Our target is a PqqD family protein from Actinomycetaceae, and the sequence shown may be only one domain of it. PqqD proteins are best known for their role in making the redox cofactor PQQ. The binder is a nanobody, a single antibody domain that reaches its target mainly through three loops, CDR1, CDR2 and CDR3.

Target sequence: MFSRKKNTGGVEGLKLSPSVSVIEGEQGTVLFDARRGEYYQVNELGLLIVRALAEGEDFASIVNRIVAAYEVTPQTATEDVTNFLLQVKDLGVVE
Starting nanobody: QVQLVESGGGLVQPGRSLRLSCAASGYISKYSIMAWYRQAPGKQRELVASITSDGSTDYADSVKGRFTISRDNGKNTVYLQMNSLKPEDTAVYYCNVPFLDYWGQGTQVTVSS

Folding the sequences together gives this model.
């Protein structure tokens, strides 16, 4: 059965780092990591994922939200969320 | 704090080649995807090619077989080799790190006789 999902590589259960703030402004939204002194501009999809994490949504709930919002397959949404979470985990934005 | 700088654009005749470079300053995740987009006058920006950290690539249909994306992780640099250039490839080419909304200033490619 091709619908069996791969192991997500340890991105389930990640939460926004307590040192990271979402800063909204007229020029867009940035993530600020107070511990590292780093800013990250995120696009619309990245911001949706970050806000969902801040609200306490789990991985599956985030994927379902993206499937509904962007009319993409669950497989595509899973791959995008996983890739984003791996990137921001590596940056220290999530832990 | 990430800055992307594109280079290598120019005016070339149809059928010729160009190689674009994009250098990132600052820290880029080892899991990053890097991408090239282009925007022709009066058109929306379109994805041209992307490459994952482990080297998997994807291409727009209009450039498959002519363009090759590659990366040098040791230099935080991504390249776009553009062969068999056509007038319809004329655009400003932008480097981007998807999701993290970092964009370079762009480099102009003009294909004209």
């Amino acid at each position: 059965m091709f619908s069996r999902k791969k192991n997500t590589g340890g991105v389930e259960g990640l939460k926004l780092s307590p040192s990271v703030s979402v800063i909204e402004g007229e020029q867009g939204t940035v993530l600020f990591d107070a511990r590292r002194g780093e800013y990250y501009q995120v696009n619309e999809l990245g911001l949706l994922i970050v806000r969902a994490l801040a609200e306490g949504e789990d991985f599956a709930s985030i994927v379902n939200r993206i499937v509904a919002a962007y009319e993409v397959t669950p497989q595509t949404a899973t791959e995008d969320v996983t890739n984003f979470l791996l990137q921001v985990k590596d940056l220290g934005v999530v832990e | 704090q990430v800055q992307l700088v594109e280079s290598g654009g120019g005016l070339v005749q149809p059928g010729r080649s160009l190689r674009l470079s994009c250098a990132a300053s600052g820290y880029i995740s080892k899991y990053s995807i890097m991408a090239w987009y282009r925007q022709a006058p009066g058109k929306q920006r379109e994805l041209v090619a992307s490459i994952t950290s482990d080297g998997s690539t994807d291409y727009a249909d209009s450039v498959k077989g002519r363009f090759t994306i590659s990366r040098d992780n040791g230099k935080n640099t991504v390249y776009l080799q553009m062969n068999s250039l056509k007038p319809e490839d004329t655009a400003v080419y932008y480097c981007n790190v998807p999701f993290l909304d970092y964009w370079g200033q762009g480099t102009q490619v003009t294909v004209s006789s």

Residues are numbered straight along each chain, not by an antibody scheme. The starting nanobody sat where a target strand, Y39 to V42, runs beside a target helix carrying N83, F84, Q87, D90 and L91. Its CDR3 lay along the strand: F99 and D101 made backbone-to-backbone hydrogen bonds with the target's N43 and Q41, the F99 ring sat against L45, D80, N83 and F84, and the Y102 side chain bonded to the backbone of Y39. Its CDR1 covered the helix, with Y27, S29 and K30 all hydrogen bonded to D90.

Every structure and every verdict here is a prediction model's opinion of the interface; nothing was measured at the bench. Each mutant was compared with the best design so far, the reference, and replaced it only if predicted to be better.

The first mutant carried two CDR1 substitutions, K to N at position 30 and Y to Q at position 31. K30 had held the target's D90 through its backbone, while Y31 lay over L86, Q87 and D90. It was this pair that was being evaluated, and the resulting binder was predicted to be looser on the target than the reference. The model could not place it with confidence, so there were no new contacts to read. Q31, lacking an aromatic ring, probably covered the helix less well.

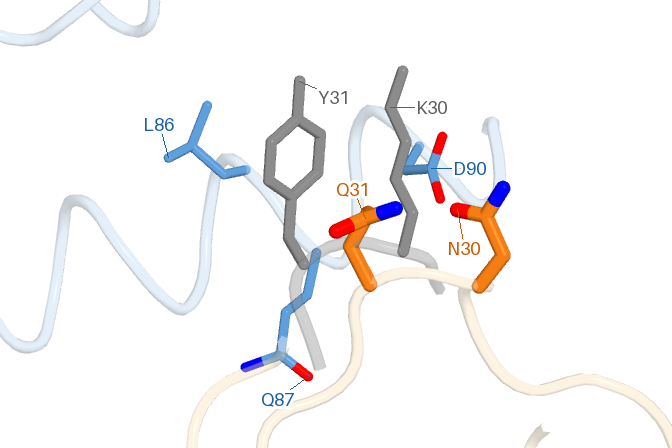
Y to Q at position 31 and K to N at position 30, laid onto the earlier pose, with old side chains in gray, new ones in orange and the target's L86, Q87 and D90 in blue. These views use one predicted model apiece and draw its polar contacts as dashes; the discussion ignores those that don't recur across predictions.

The second mutant combined Y to R at position 27, S to N at 32, F to T at 99 and Y to L at 102. Y27 had bonded to D90 and rested on L91, S32 had only grazed Q87, and F99 and Y102 were the strand contacts described above. Binding to the target under these four substitutions was predicted to be impaired, again without a trustworthy pose. T99 is smaller and more polar than F, which likely cost contact around the target's L45 and F84.

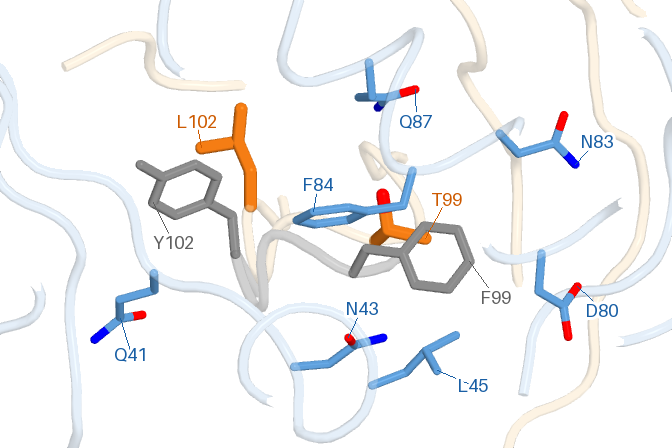
F to T at position 99 and Y to L at position 102, with the target's Q41, N43, L45, D80, N83, F84 and Q87.

Next came I to L at position 33, F to Y at 99, L to R at 100 and D to N at 101. I33 had touched N83, and L100 had lightly brushed Y40, Q41, V42, Q87 and L91. D101 had paired with Q41 and lain against Q41, V42 and N43. In this model, the substitutions appeared to leave the binder worse at binding the target, and its placement was uncertain. One plausible culprit is R100, a charge set near the greasy V42 and L91.

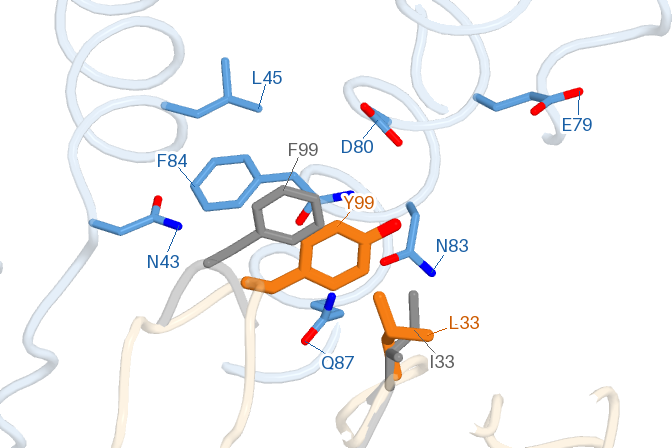
F to Y at position 99 and I to L at position 33, laid onto the earlier pose, with the target's N43, L45, E79, D80, N83, F84 and Q87.

The fourth mutant paired Y to F at position 27, which removed the hydroxyl near D90, with D to R at position 101, beside Q41, V42 and N43. The resulting binder was predicted to be looser on the target than the reference. No dependable contacts came back. R is much bulkier than D, and that may have suited the space beside the strand poorly.

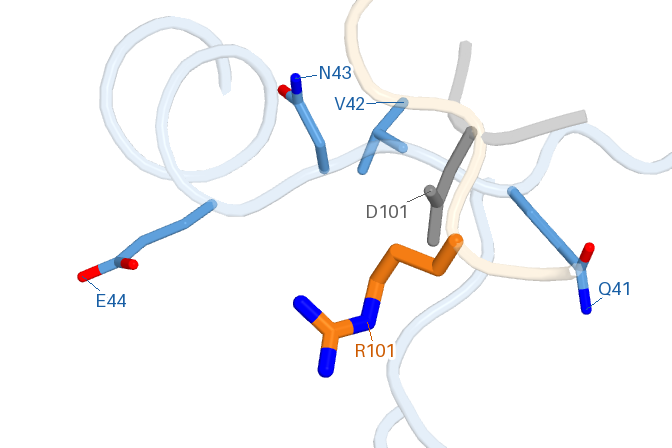
D to R at position 101, laid onto the earlier pose, with the target's Q41, V42, N43 and E44.

Then came Y to R at position 27, V to S at 97, F to L at 99 and Y to I at 102. V97 had merely grazed Q87; the other three were established contacts, on D90 and L91, around L45 and F84, and along the strand. Predicted binding was impaired under this set, and the model offered no firm pose. I102 has a pure hydrocarbon side chain, so it could not replace the hydrogen bond that Y102 made to the strand.

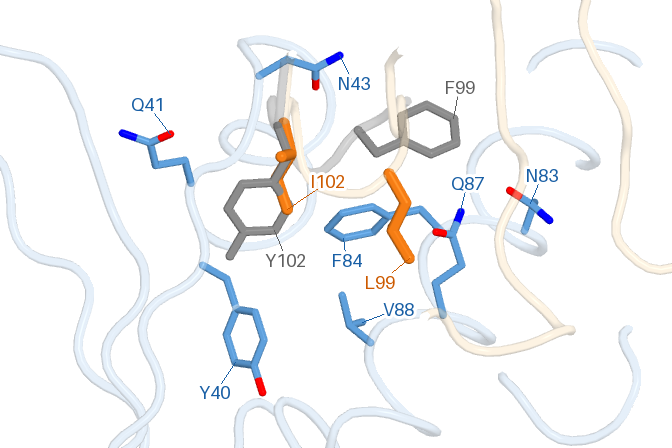
F to L at position 99 and Y to I at position 102, laid onto the earlier pose, with the target's Y40, Q41, N43, N83, F84, Q87 and V88.

The sixth mutant changed I to L at position 28, S to T at 32, P to A at 98 and L to R at 100. I28 had no lasting contact, S32 and P98 only skimmed Q87, and L100 brushed the strand and helix. In this model, the combination appeared to leave the binder worse at binding the target, with its position unresolved. The charge on R100, close to apolar side chains, is again the likeliest explanation.

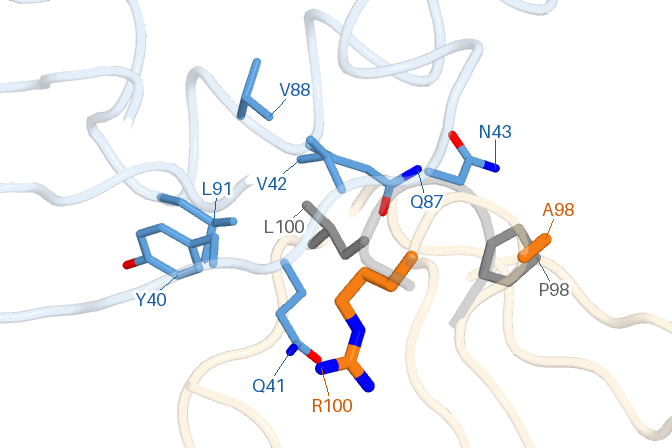
L to R at position 100 and P to A at position 98, laid onto the earlier pose, with the target's Y40, Q41, V42, N43, Q87, V88 and L91.

Another four substitutions followed: Y to D at position 31, S to R at 32, F to P at 99 and L to K at 100. They replaced the ring over L86, Q87 and D90, a light touch on Q87, the F99 anchor and the lightly placed L100. The resulting binder was predicted to be looser than the reference, and no reliable interface emerged. D31 would bring a negative charge toward the target's own negative D90, a likely source of repulsion.

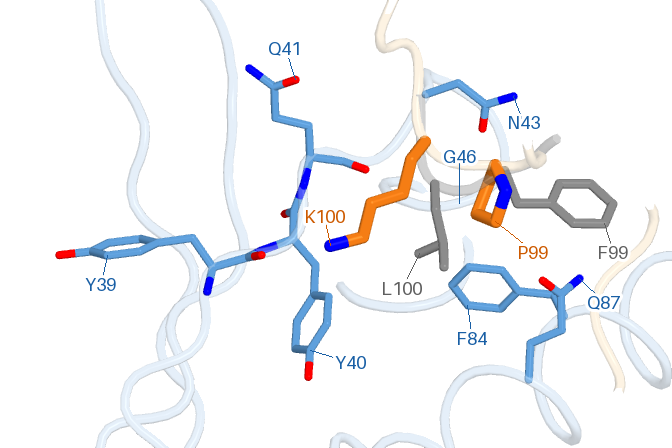
F to P at position 99 and L to K at position 100, laid onto the earlier pose, with the target's Y39, Y40, Q41, N43, G46, F84 and Q87.

The eighth mutant kept to two positions: Y to D at 31, over L86, Q87 and D90, and D to E at 101, beside Q41, V42 and N43. Binding was predicted to be impaired, and the pose was not reliable enough to interpret. Like charges at D31 and D90 could again account for it, though E101 may have contributed.

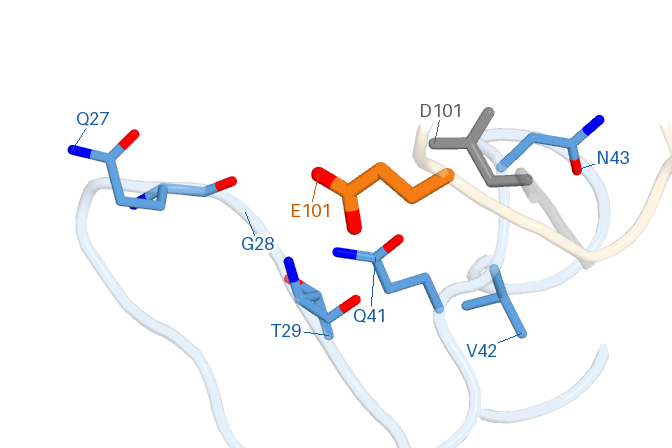
D to E at position 101, laid onto the earlier pose, with the target's Q27, G28, T29, Q41, V42 and N43.

The ninth mutant changed two neighbors in CDR3, P to M at position 98 and L to F at position 100. P98 had grazed Q87, and L100 had brushed Y40, Q41, V42, Q87 and L91 without settling. In this model, the pair appeared to leave the binder far better at binding the target, and it became the new reference. M98 now rested on Y70, and F100 lay firmly against V42, F84 and Q87. Larger apolar side chains probably filled this surface better, though the two shares cannot be separated.

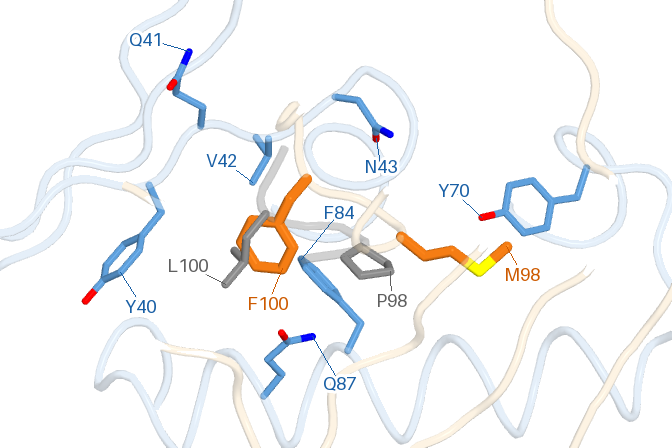
L to F at position 100 and P to M at position 98, with the target's Y40, Q41, V42, N43, Y70, F84 and Q87.

On that new reference came Y to L at position 27 and F to G at position 99. Y27 now touched only L91, while F99 kept its backbone pairing with N43 and reached L45, G46, I49, Y70, D80 and F84. The resulting binder was predicted to be looser than the reference. L27 moved to E38 and Y40, and G99 kept only the backbone bond. M98 picked up L45 and D80, and F100 picked up Y40, but this apparently did not make up for the missing F99 ring.

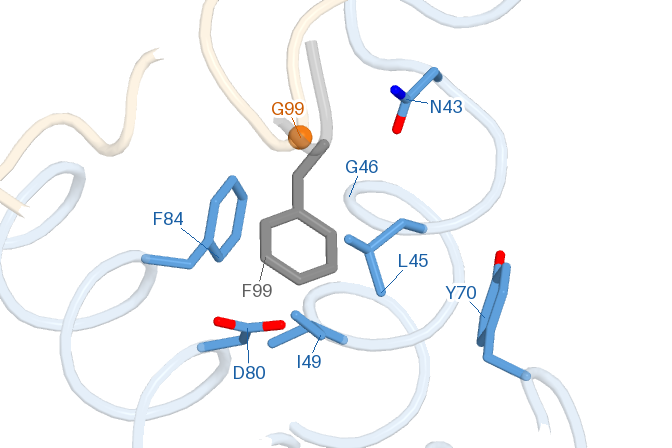
F to G at position 99, with the target's N43, L45, G46, I49, Y70, D80 and F84.

The next mutant joined S to N at position 56 and D to N at 58, both in CDR2, with M to P at 98 and F to L at 100. S56 had bonded to E79, D58 had skimmed T76, M98 had covered Y70, and F100 had covered V42, F84 and Q87. Predicted binding was severely impaired, and confidence in the pose was lost. Giving up the larger apolar side chains at 98 and 100 is a reasonable explanation, but the CDR2 changes may have added to it.

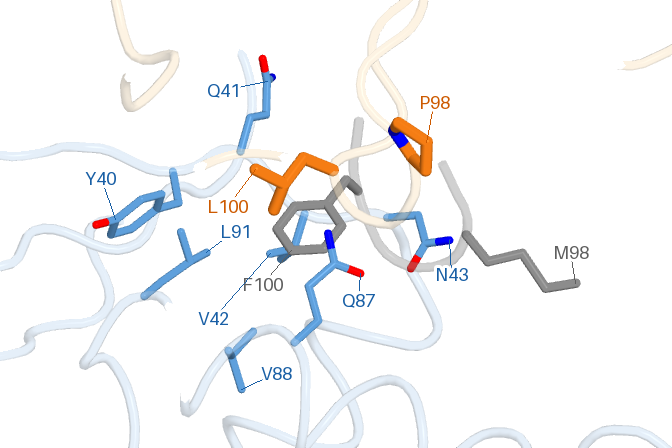
F to L at position 100 and M to P at position 98, with the target's Y40, Q41, V42, N43, Q87, V88 and L91.

Two adjacent rings were then replaced, F to L at position 99 and F to K at position 100. The first had filled the area around L45, I49 and F84; the second had covered V42, F84 and Q87. In this model, the change appeared to leave the binder far worse at binding the target, with no stable placement. K100 would put a charge among apolar neighbors, which likely hurt.

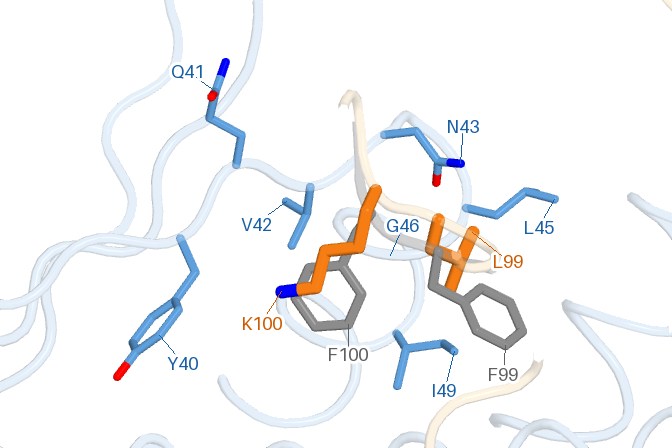
F to L at position 99 and F to K at position 100, laid onto the earlier pose, with the target's Y40, Q41, V42, N43, L45, G46 and I49.

The following mutant had V to I at position 97, a residue grazing Q87, and F to N at position 99, in its pocket of L45, G46, I49, Y70, D80 and F84. The resulting binder was predicted to be far looser than the reference, and its contacts could not be trusted. A polar N probably sat poorly beside L45 and I49.

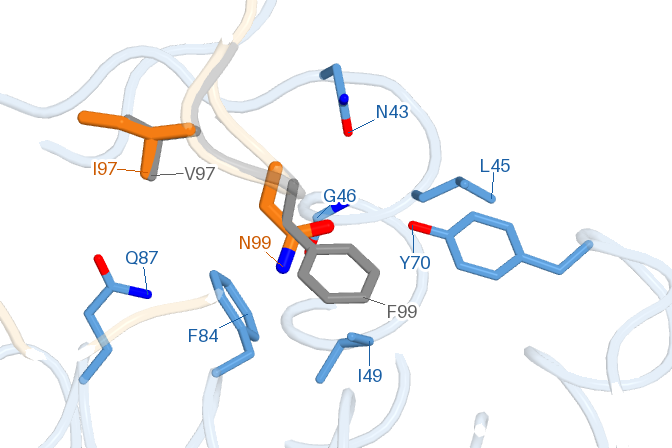
F to N at position 99 and V to I at position 97, laid onto the earlier pose, with the target's N43, L45, G46, I49, Y70, F84 and Q87.

Four substitutions came next: Y to F at position 27, S to T at 32, D to N at 58 and D to G at 101. Y27 had touched L91, S32 had skimmed Q87, D58 had skimmed T76, and D101 had paired with Q41 while lying on V42 and N43. Binding was predicted to be improved, and this mutant became the reference. F27 covered Q87 and L91, T32 hydrogen bonded to Q87, N58 rested on T76, and G101 kept its backbone pairing. Y102 gained a bond to the backbone of Q41, while S29 lost its touch on Q87. F27 perhaps suited apolar L91 better without a hydroxyl, but the credit belongs to the set.

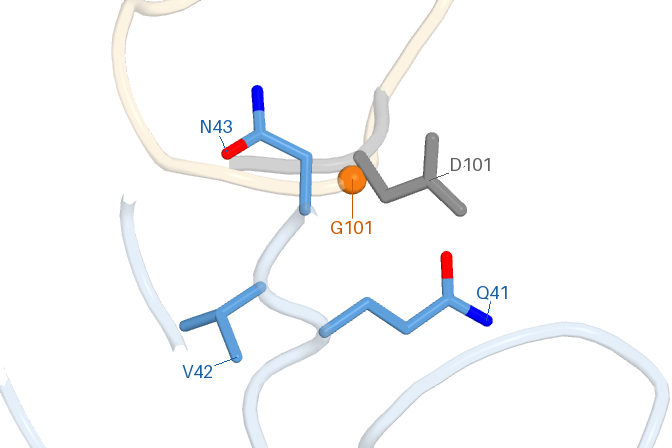
D to G at position 101, with the target's Q41, V42 and N43.

The next mutant placed two acids, Y to E at position 31 and F to D at position 99. Y31 had covered N83, L86, Q87 and D90, and F99 had filled the space around L45, I49, D80 and F84. In this model, they appeared to leave the binder far worse at binding the target, with no pose worth reading. Both new charges would sit near target acids, D90 and D80, so repulsion is the likely reason.

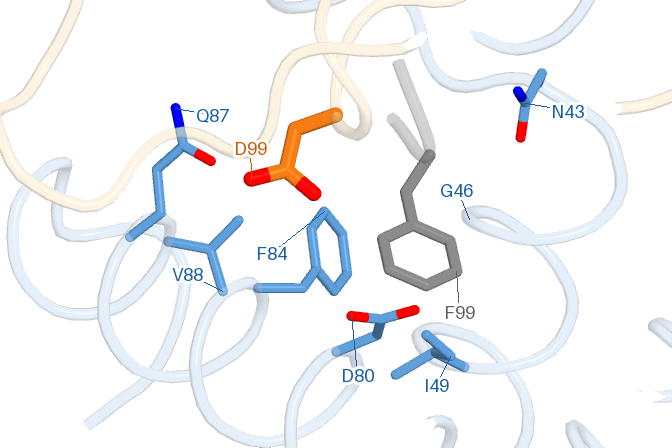
F to D at position 99, laid onto the earlier pose, with the target's N43, G46, I49, D80, F84, Q87 and V88.

Then came D to W at position 54 in CDR2 and G to N at position 101. D54 had sat close to E79, like charge against like, and G101 had only its backbone pairing with Q41. The resulting binder was predicted to be tighter than the reference, and it took over that role. W54 hydrogen bonded to E79 and covered E79, T82 and N83; N101 kept the pairing and added side-chain contact with Q41. S29 regained D90, and the backbones of Y31 and S53 bonded to N83, while T32 lost its bond to Q87. Trading a repelling charge for a large aromatic side chain probably helped.

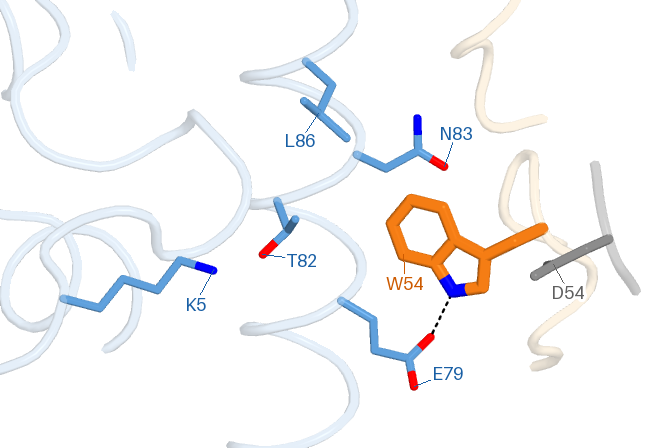
D to W at position 54, with the target's K5, E79, T82, N83 and L86.

A further mutant paired Y to S at position 31, whose ring lay over L86, Q87 and D90, with N to G at position 58, which rested on T76. Binding was predicted to be severely impaired. S31 kept its backbone bond to N83 and touched L86 and Q87, but not D90. G58 touched nothing, and W54 lost its bond to E79. Less side-chain coverage at both positions is the simplest reading.

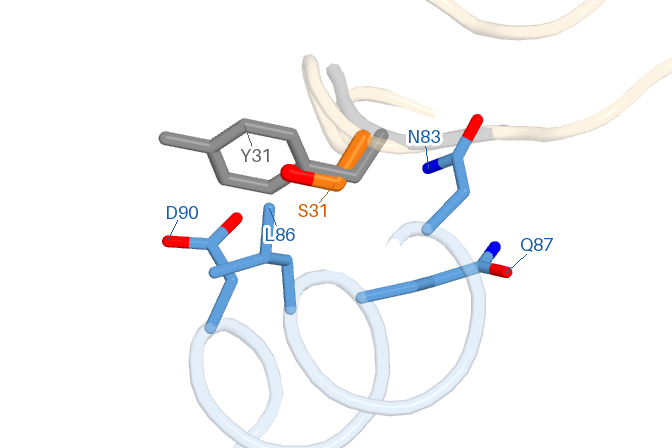
Y to S at position 31, with the target's N83, L86, Q87 and D90.

The last mutant changed S to Q at position 53, which had bonded to N83 through both backbone and side chain, and F to Y at position 100, lying on Y40, V42, F84 and Q87. In this model, the pair appeared to leave the binder far worse at binding the target, and the pose dissolved. Y100 would add a polar hydroxyl to a largely apolar patch, although the bulkier Q53 could equally be to blame.

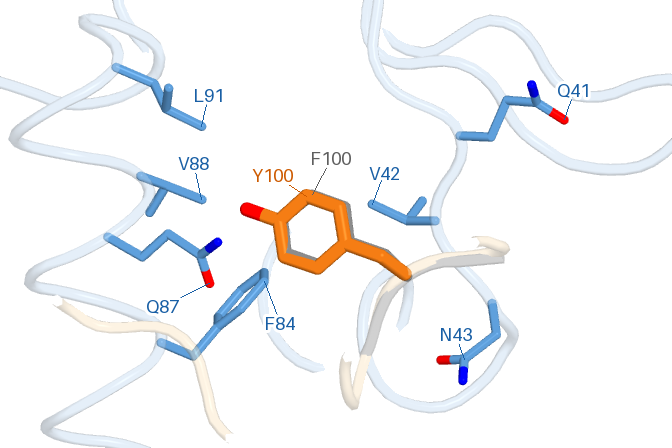
F to Y at position 100, laid onto the earlier pose, with the target's Q41, V42, N43, F84, Q87, V88 and L91.

The overall best was therefore the mutant that brought in W54 and N101, predicted to be far better than the starting nanobody.

Final nanobody: QVQLVESGGGLVQPGRSLRLSCAASGFISKYTIMAWYRQAPGKQRELVASITSWGSTNYADSVKGRFTISRDNGKNTVYLQMNSLKPEDTAVYYCNVMFFNYWGQGTQVTVSS

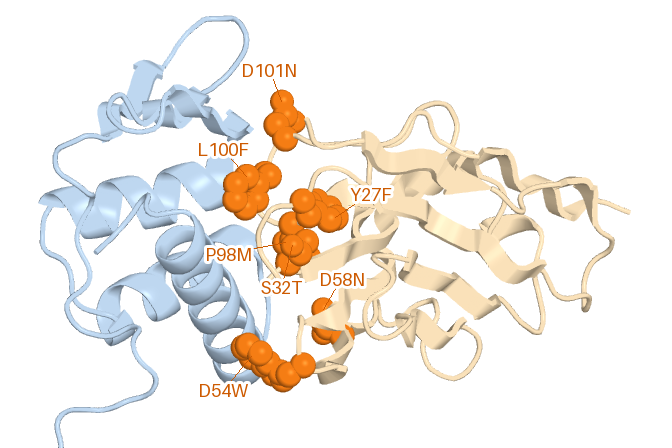
The whole final complex, with the target in pale blue, the binder in pale orange, and the side chains that differ from the start as orange spheres.

So what does this target seem to want? The predictions favor an F at position 99, set among L45, G46, I49, D80 and F84; every replacement tried there lost, though always in company. They favor a large apolar residue at 100, against V42 and F84, where F did best and R and K always lost. M98, over Y70, arrived together with F100, so its own share is unknown. Position 31 favors Y over the helix: Q, S, D and E all lost, and the acids would face D90.

In CDR2, the predictions favor W54 over an acid beside E79, with S53 and S56 left to bond to N83 and E79, and N58 resting on T76. At 101, G and N appeared in improved designs while R and E did not, which hints at a small side chain, and the backbone pairing with Q41 is worth keeping. Y102 is best left able to hydrogen bond to the strand. Above all, the predictions advise against acids near D80, E79 and D90, and against charge in the apolar patch under position 100. Because substitutions always came in groups, these remain leads to test one at a time.